The target was a DUF3077 domain-containing protein.

Target sequence: MSEQKHTPGPWMVDPDHPRDISPADDLRLGVASICNADNINGGWVFGEASKANASLVAAAPDLLQWLLALECDINTMAYCYDKKPENFCRAMAVAKENAIHARAAIAKARGQS

Starting minibinder sequence: SYKPVDVDAIEANIRKAIKKSGGNEVVVKNKVKQYAVEQDMSIDDAVAVFRLYFKDVKEEMAQ

Predicted structure:
Amino acid sequence: MSEQKHTPGPWMVDPDHPRDISPADDLRLGVASICNADNINGGWVFGEASKANASLVAAAPDLLQWLLALECDINTMAYCYDKKPENFCRAMAVAKENAIHARAAIAKARGQS
Amino acid sequence: SYKPVDVDAIEANIRKAIKKSGGNEVVVKNKVKQYAVEQDMSIDDAVAVFRLYFKDVKEEMAQ
Repeated sequence: MSEQKHTPGPWMVDPDHPRDISPADDLRLGVASICNADNINGGWVFGEASKANASLVAAAPDLLQWLLALECDINTMAYCYDKKPENFCRAMAVAKENAIHARAAIAKARGQS
Repeated sequence: SYKPVDVDAIEANIRKAIKKSGGNEVVVKNKVKQYAVEQDMSIDDAVAVFRLYFKDVKEEMAQ
């Protein structure tokens, strides 16, 4: 049995339904619906905070994926630093490439993709 | 001069990675890359083995 339990990413905001988060390869599937988080004149509406929350949630699988990759990378770098210094630079090169992808995931979370 | 790729060791590493972190291809591939670094293997050669076996191993483990 695979350990993966959540709907596979990437996810995205449905452009026709801006509160709805769906898998990028099937917008008919629902993953999440973002609540109104903006209070304007005493009413709760889907405004700028709500849109920002949607972007963050849509990036969750990307953020998780690259966090898991970078965790492995730092553990390998630490092992190589201590036990196999000749391999440290190779471990770091893998980590540096993954950090580029993590930057892209952060940009998505901030609504900048 | 890296060690020759140990196919059985890479396959075992794929199984361990799926058990520990799930079947996300990017995450498992990355664990195989870093395993190759730890074991003095070529990253490219280890990735080639990963590509041959990952889907079959993942499917087998899902049964």

Every binding outcome here was computed from the interface of a predicted structure, and none was measured.

## Variant 1: K33F+A62I

In the starting design, which served as the first reference, binder K33 on helix 2 grazed target V94, and binder A62 on helix 3 had no steady contact. Computed binding went down sharply. No reliable pose emerged, so there were no contacts to show which larger hydrophobic side chain was responsible.

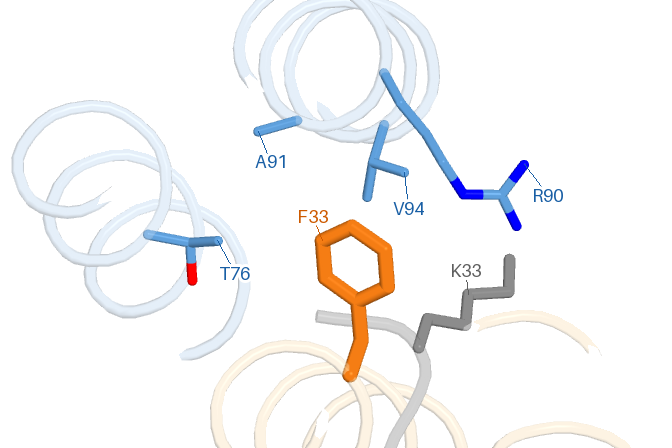
Binder edit K33F is shown with target T76, R90, A91 and V94, with the old side chain gray, the new one orange and target residues blue. Dashes in these pictures mark polar contacts in a single prediction; the text counts only contacts that most of the models share.

## Variant 2: N30D+I43V

Binder N30 on helix 2 lay against target A69 and hydrogen-bonded to its backbone and to D73 and N98. Binder I43 on helix 3 brushed target R90 and V94. The pair sent computed binding far down, leaving the binder's placement uncertain. Aspartate lacks asparagine's hydrogen-bond donor and may have repelled target D73, although I43V could also have contributed.

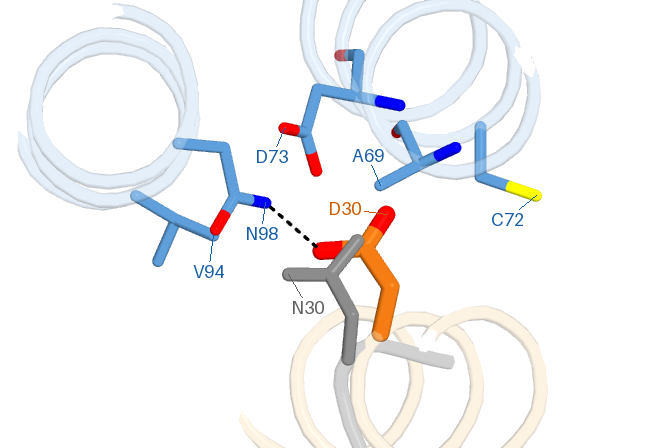
Binder edit N30D is shown with target A69, C72, D73, V94 and N98.

## Variant 3: V27K+S42T

Binder V27 on helix 2 rested against target Q65 and L68, while binder loop residue S42 just reached target R90. Computed binding went down steeply, and no dependable complex was predicted. A long, charged lysine plausibly fitted poorly where a compact valine had met leucine.

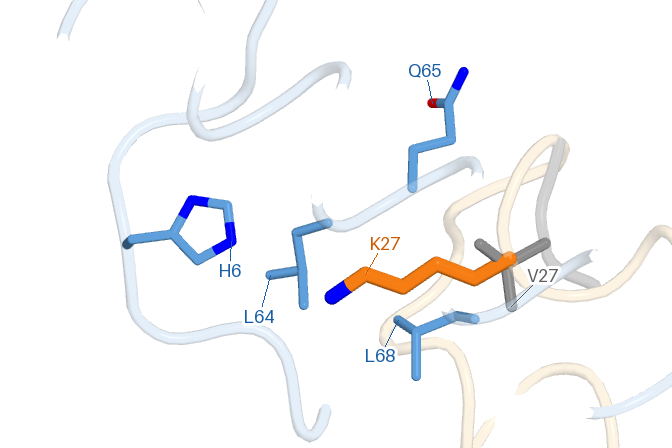
Binder edit V27K is laid onto the earlier design's pose, beside target H6, L64, Q65 and L68.

## Variant 4: S21H+E38M

Binder S21 on helix 1 had no lasting contact. Binder E38 on helix 2 packed against target T76 and Y79, hydrogen-bonded to T76, and bonded through its backbone to K84. Computed binding went up, and this variant became the reference.

Binder H21 stayed out of the interface, while M38 kept the packing and backbone bond but lost the bond to target T76. Methionine may suit this threonine and tyrosine surface because it covers them without burying a charge, though the edit was not tested alone.

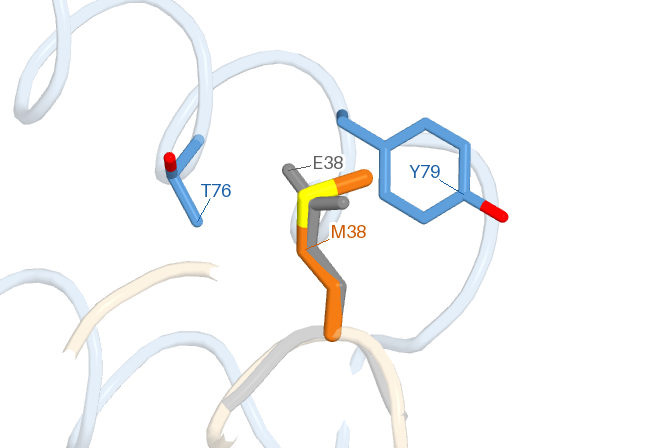
Binder edit E38M is shown with target T76 and Y79.

## Variant 5: V37F+D40E

Binder V37 on helix 2 nestled against target N87, R90 and A91, with its backbone hydrogen-bonded to the first two. In this reference, binder loop residue D40 only skimmed target N87 and R90. Computed binding went down by a wide margin, with no trustworthy pose. Phenylalanine may have been too bulky for a site where the binder's backbone came so close.

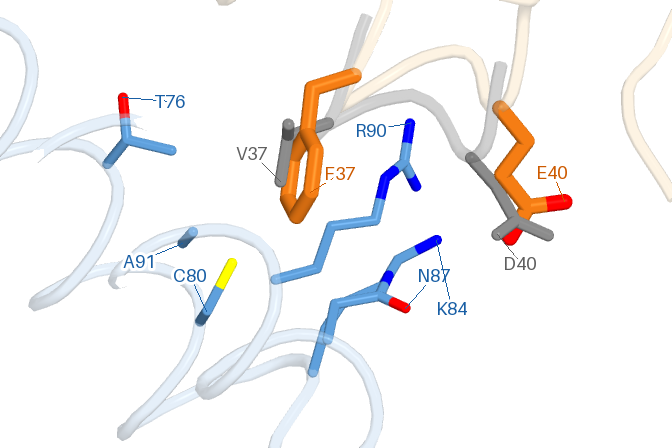
Binder edits V37F+D40E are shown with target T76, C80, K84, N87, R90 and A91.

## Variant 6: G22A+D40Y

Both binder loop residues made only light contact, G22 with target S2 and Q4, and D40 with target N87 and R90. These edits drove computed binding far down, and the complex could not be modelled confidently. Such faint contacts did not explain the loss, although glycine and aspartate both often support turns.

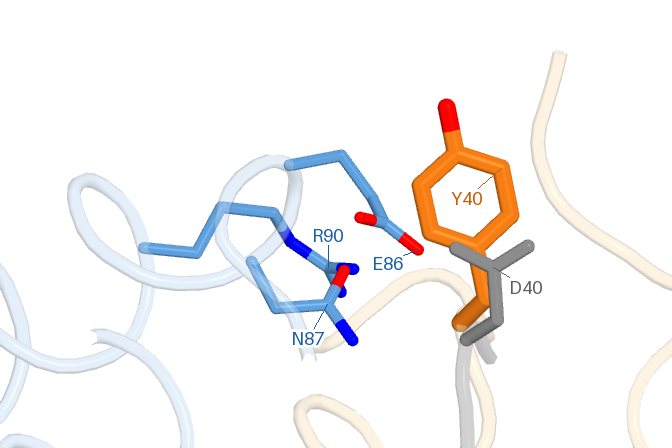
Binder edit D40Y is shown with target E86, N87 and R90.

## Variant 7: K33Q+Y35F+I43V

Binder K33 grazed target V94 and E97, and binder I43 brushed target R90 and V94. Binder Y35 on helix 2 had no steady partner. Computed binding went down heavily despite the conservative chemistry. Without a reliable pose, the cause remained unclear.

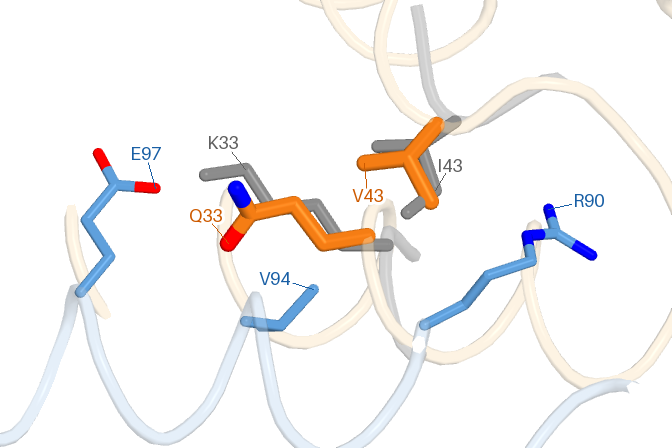
Binder edits K33Q+I43V are shown with target R90, V94 and E97.

## Variant 8: V26A+Q34R+A36G

On binder helix 2, V26 leaned on target Q65 and W66, and A36 just reached target R90. Binder Q34 sat among target C72, T76, A91 and V94, hydrogen-bonding to D73 and the A91 backbone. Computed binding went far down, and no convincing pose remained. Each edit offered a possible cause: alanine provides less packing surface, arginine could crowd an enclosed site, and glycine tends to destabilize helices.

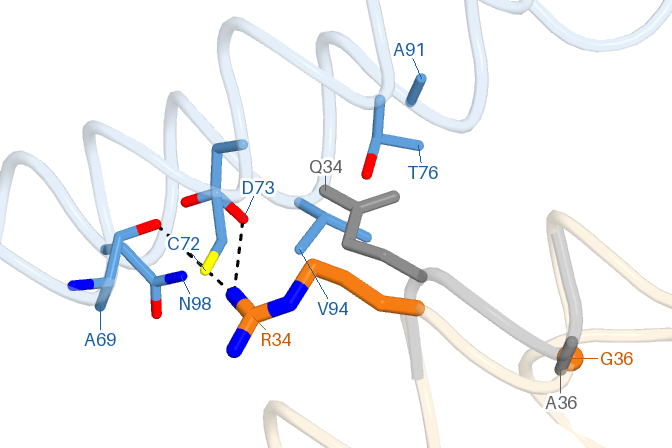
Binder edits Q34R+A36G are shown with target A69, C72, D73, T76, A91, V94 and N98.

## Variant 9: Y2L+N30H+M38E

Binder loop residue Y2 lay against target R90, and binder N30 bonded to target A69, D73 and N98. Binder M38 covered target T76 and Y79, with a backbone bond to K84. Computed binding went down sharply, and the pose became uncertain. Glutamate at binder position 38 had allowed an interface in the starting design, so the lost aromatic ring at 2 or the bulkier histidine at 30 probably contributed.

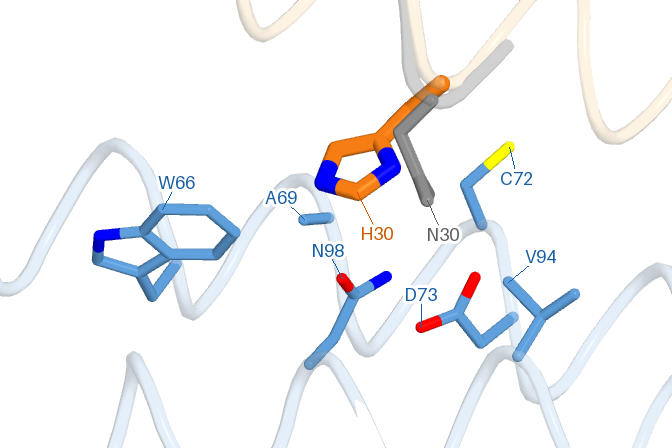
Binder edit N30H is shown with target W66, A69, C72, D73, V94 and N98.

## Variant 10: R15K+K31A+M41Y

Binder R15 on helix 1 had no steady contact, while K31 on helix 2 rested on target C72. Binder loop residue M41 hydrogen-bonded through its backbone to target R90. Together the edits brought computed binding up, and all three were carried into the new reference.

Binder A31 only grazed target C72, binder Y41 kept the backbone bond, and binder K15 remained out of contact. Binder Q34 gained packing against target D73. Trimming the lysine may have let helix 2 settle more snugly, but no single edit could be credited.

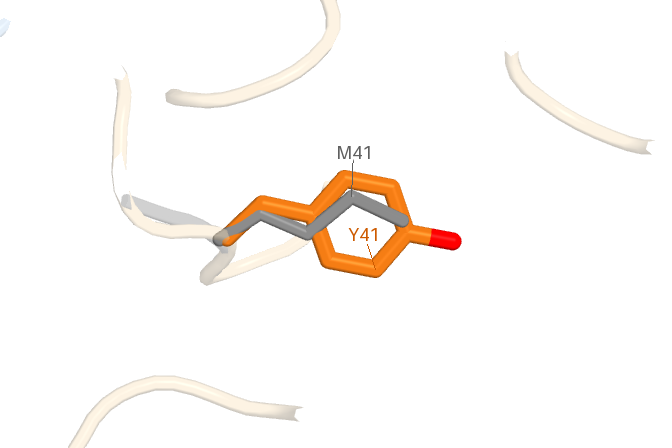
Binder edit M41Y is shown, with no target residue near enough to draw.

## Variant 11: N30A+K33Q

Binder N30 still bonded to target A69, D73 and N98, and binder K33 lightly touched target V94 and E97. Computed binding went down.

Binder A30 packed against target A69 and C72, and binder Q33 against target V94. Binder Q34 lost its bond and packing with target D73 and its bond to the A91 backbone. It bonded instead to target T76, which binder V37 now also touched. The added contacts apparently could not replace the polar network around target D73.

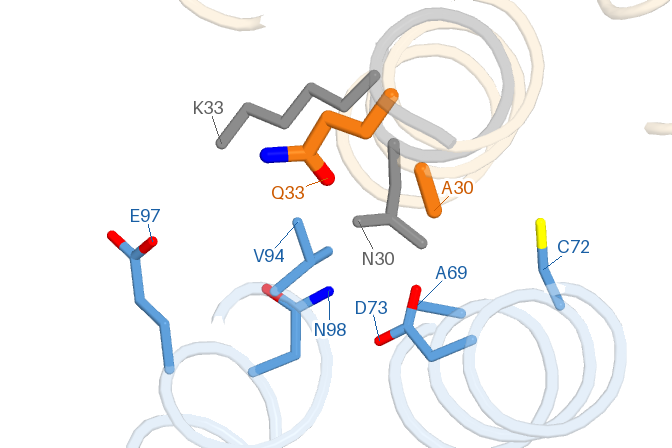
Binder edits N30A+K33Q are shown with target A69, C72, D73, V94, E97 and N98.

## Variant 12: G23P+N24S+K33Q

In the binder loop before helix 2, G23 skimmed target E3, and N24 both packed against and hydrogen-bonded to target Q65. Binder K33 grazed target V94 and E97. Computed binding went down steeply, with no dependable pose. A rigid proline beside a shorter serine may have disturbed the approach to target Q65, though K33Q could have shared responsibility.

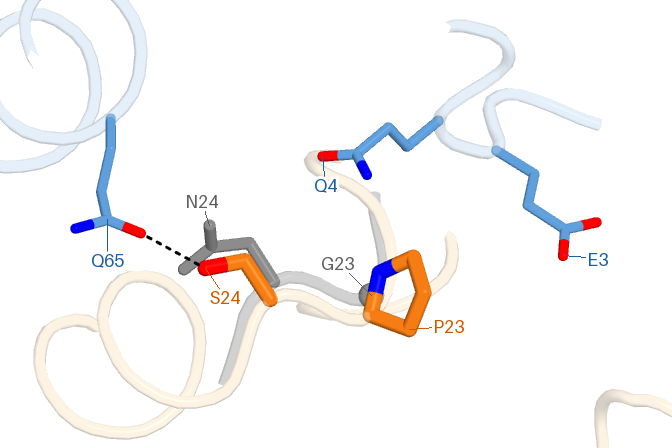
Binder edits G23P+N24S are shown with target E3, Q4 and Q65.

## Variant 13: G23P+N24S+I43V

The same loop edits, at the contacts with target E3 and Q65, were combined with shortening binder I43, which brushed target R90 and V94. Again computed binding went far down.

Binder P23 had no steady contact, S24 only grazed target Q65, and binder V43 no longer reached target V94. Binder K33 gained packing against target V94, but binder Q34 lost its packing against target A91. Loosening in two separate regions probably added up.

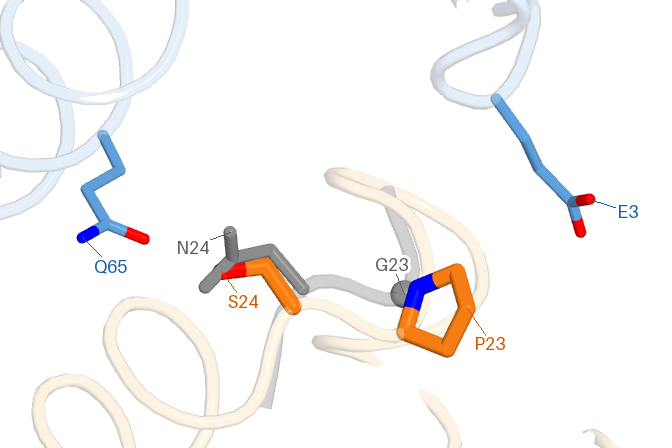
Binder edits G23P+N24S are shown with target E3 and Q65.

## Variant 14: G23P+N30A

Binder G23 skimmed target E3, while binder N30 linked target A69, D73 and N98. Replacing them moved computed binding down.

Binder P23 brushed target Q4, and binder N24 lost its packing against target Q65. Binder A30 met target A69 and C72, while binder K33 and V37 gained packing against target V94 and T76, respectively. As in variant 11, binder Q34 traded target D73 for a bond to T76, suggesting that binder N30 helped hold it in place.

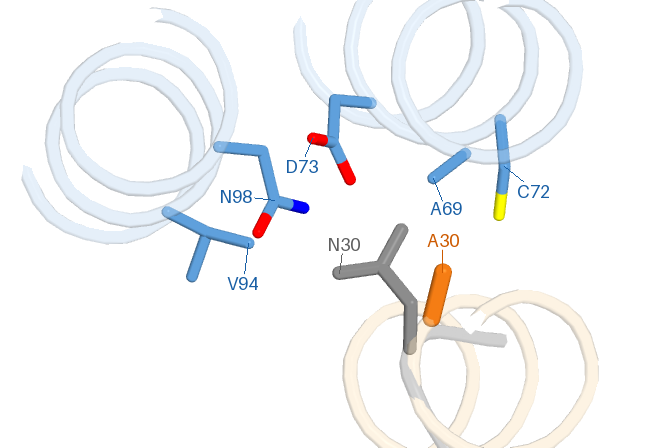
Binder edit N30A is shown with target A69, C72, D73, V94 and N98.

## Variant 15: N24S+K55E+M61A

Binder N24 packed against and bonded to target Q65, whereas binder K55 and M61 on helix 3 had no steady contacts in the reference. Computed binding went down. Binder S24 kept the hydrogen bond but lost the packing, and E55 and A61 stayed out of contact. Serine may have covered too little surface, although indirect effects from helix 3 remained possible.

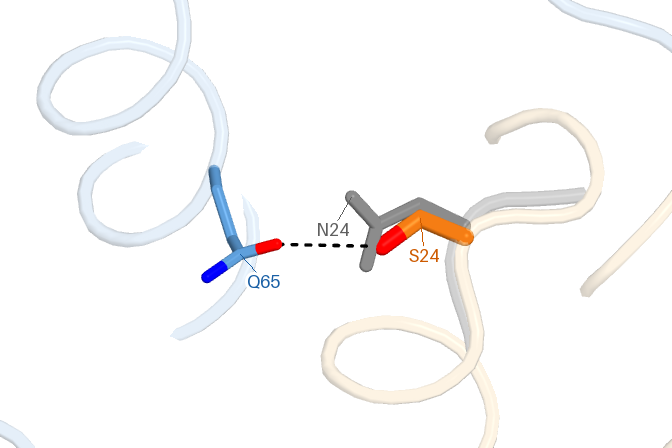
Binder edit N24S is shown with target Q65.

## Variant 16: K33Q+I43V

Binder K33 and I43 both lightly touched target V94, and also reached target E97 and R90, respectively. With this pair, computed binding went down sharply.

Binder Q33 packed against target V94, but binder V43 retained only a faint contact with target R90. Binder Q34 lost its packing against target A91, as in variant 13. Because both variants carried I43V, isoleucine's extra carbon may have helped position helix 2.

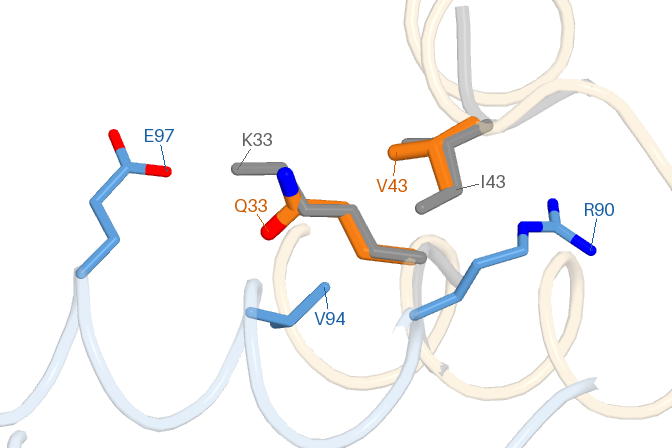
Binder edits K33Q+I43V are shown with target R90, V94 and E97.

## The final design

Variant 10 was the best overall, carrying R15K+S21H+K31A+E38M+M41Y. Its computed binding had gone up greatly from the start, and its interface was predicted with confidence.

Final sequence: SYKPVDVDAIEANIKKAIKKHGGNEVVVKNAVKQYAVMQDYSIDDAVAVFRLYFKDVKEEMAQ

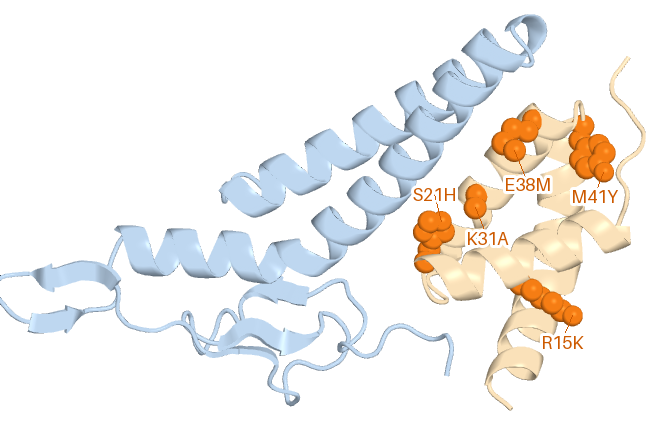
The whole final complex is shown with the target pale blue, the binder pale orange and side chains that differ from the start as orange spheres.

## What the target wants from a binder

The predictions favored an interface carried by binder helix 2, with neutral amides at its center: N30 and Q34 both hydrogen-bonded to target D73 and to the target's backbone. Hydrophobic side chains flanked them, with binder V26 and V27 against target Q65, W66 and L68, a compact binder V37 against target N87, R90 and A91, and binder M38 over target T76 and Y79. A small alanine at binder position 31 accompanied the best result.

At the edges, the favored design placed binder N24 against target Q65, and binder Y2 and the Y41 backbone against target R90. Binder D40 formed a salt bridge with target K84, though not in every reference.

The predictions argued against charge at binder position 27, substitutes for N30 or Q34, added bulk at 37 or 40, shorter side chains at 24 or 43, and replacing K33 or the loop glycines. These cautions were inferred from combined edits, so none was established for a single position alone.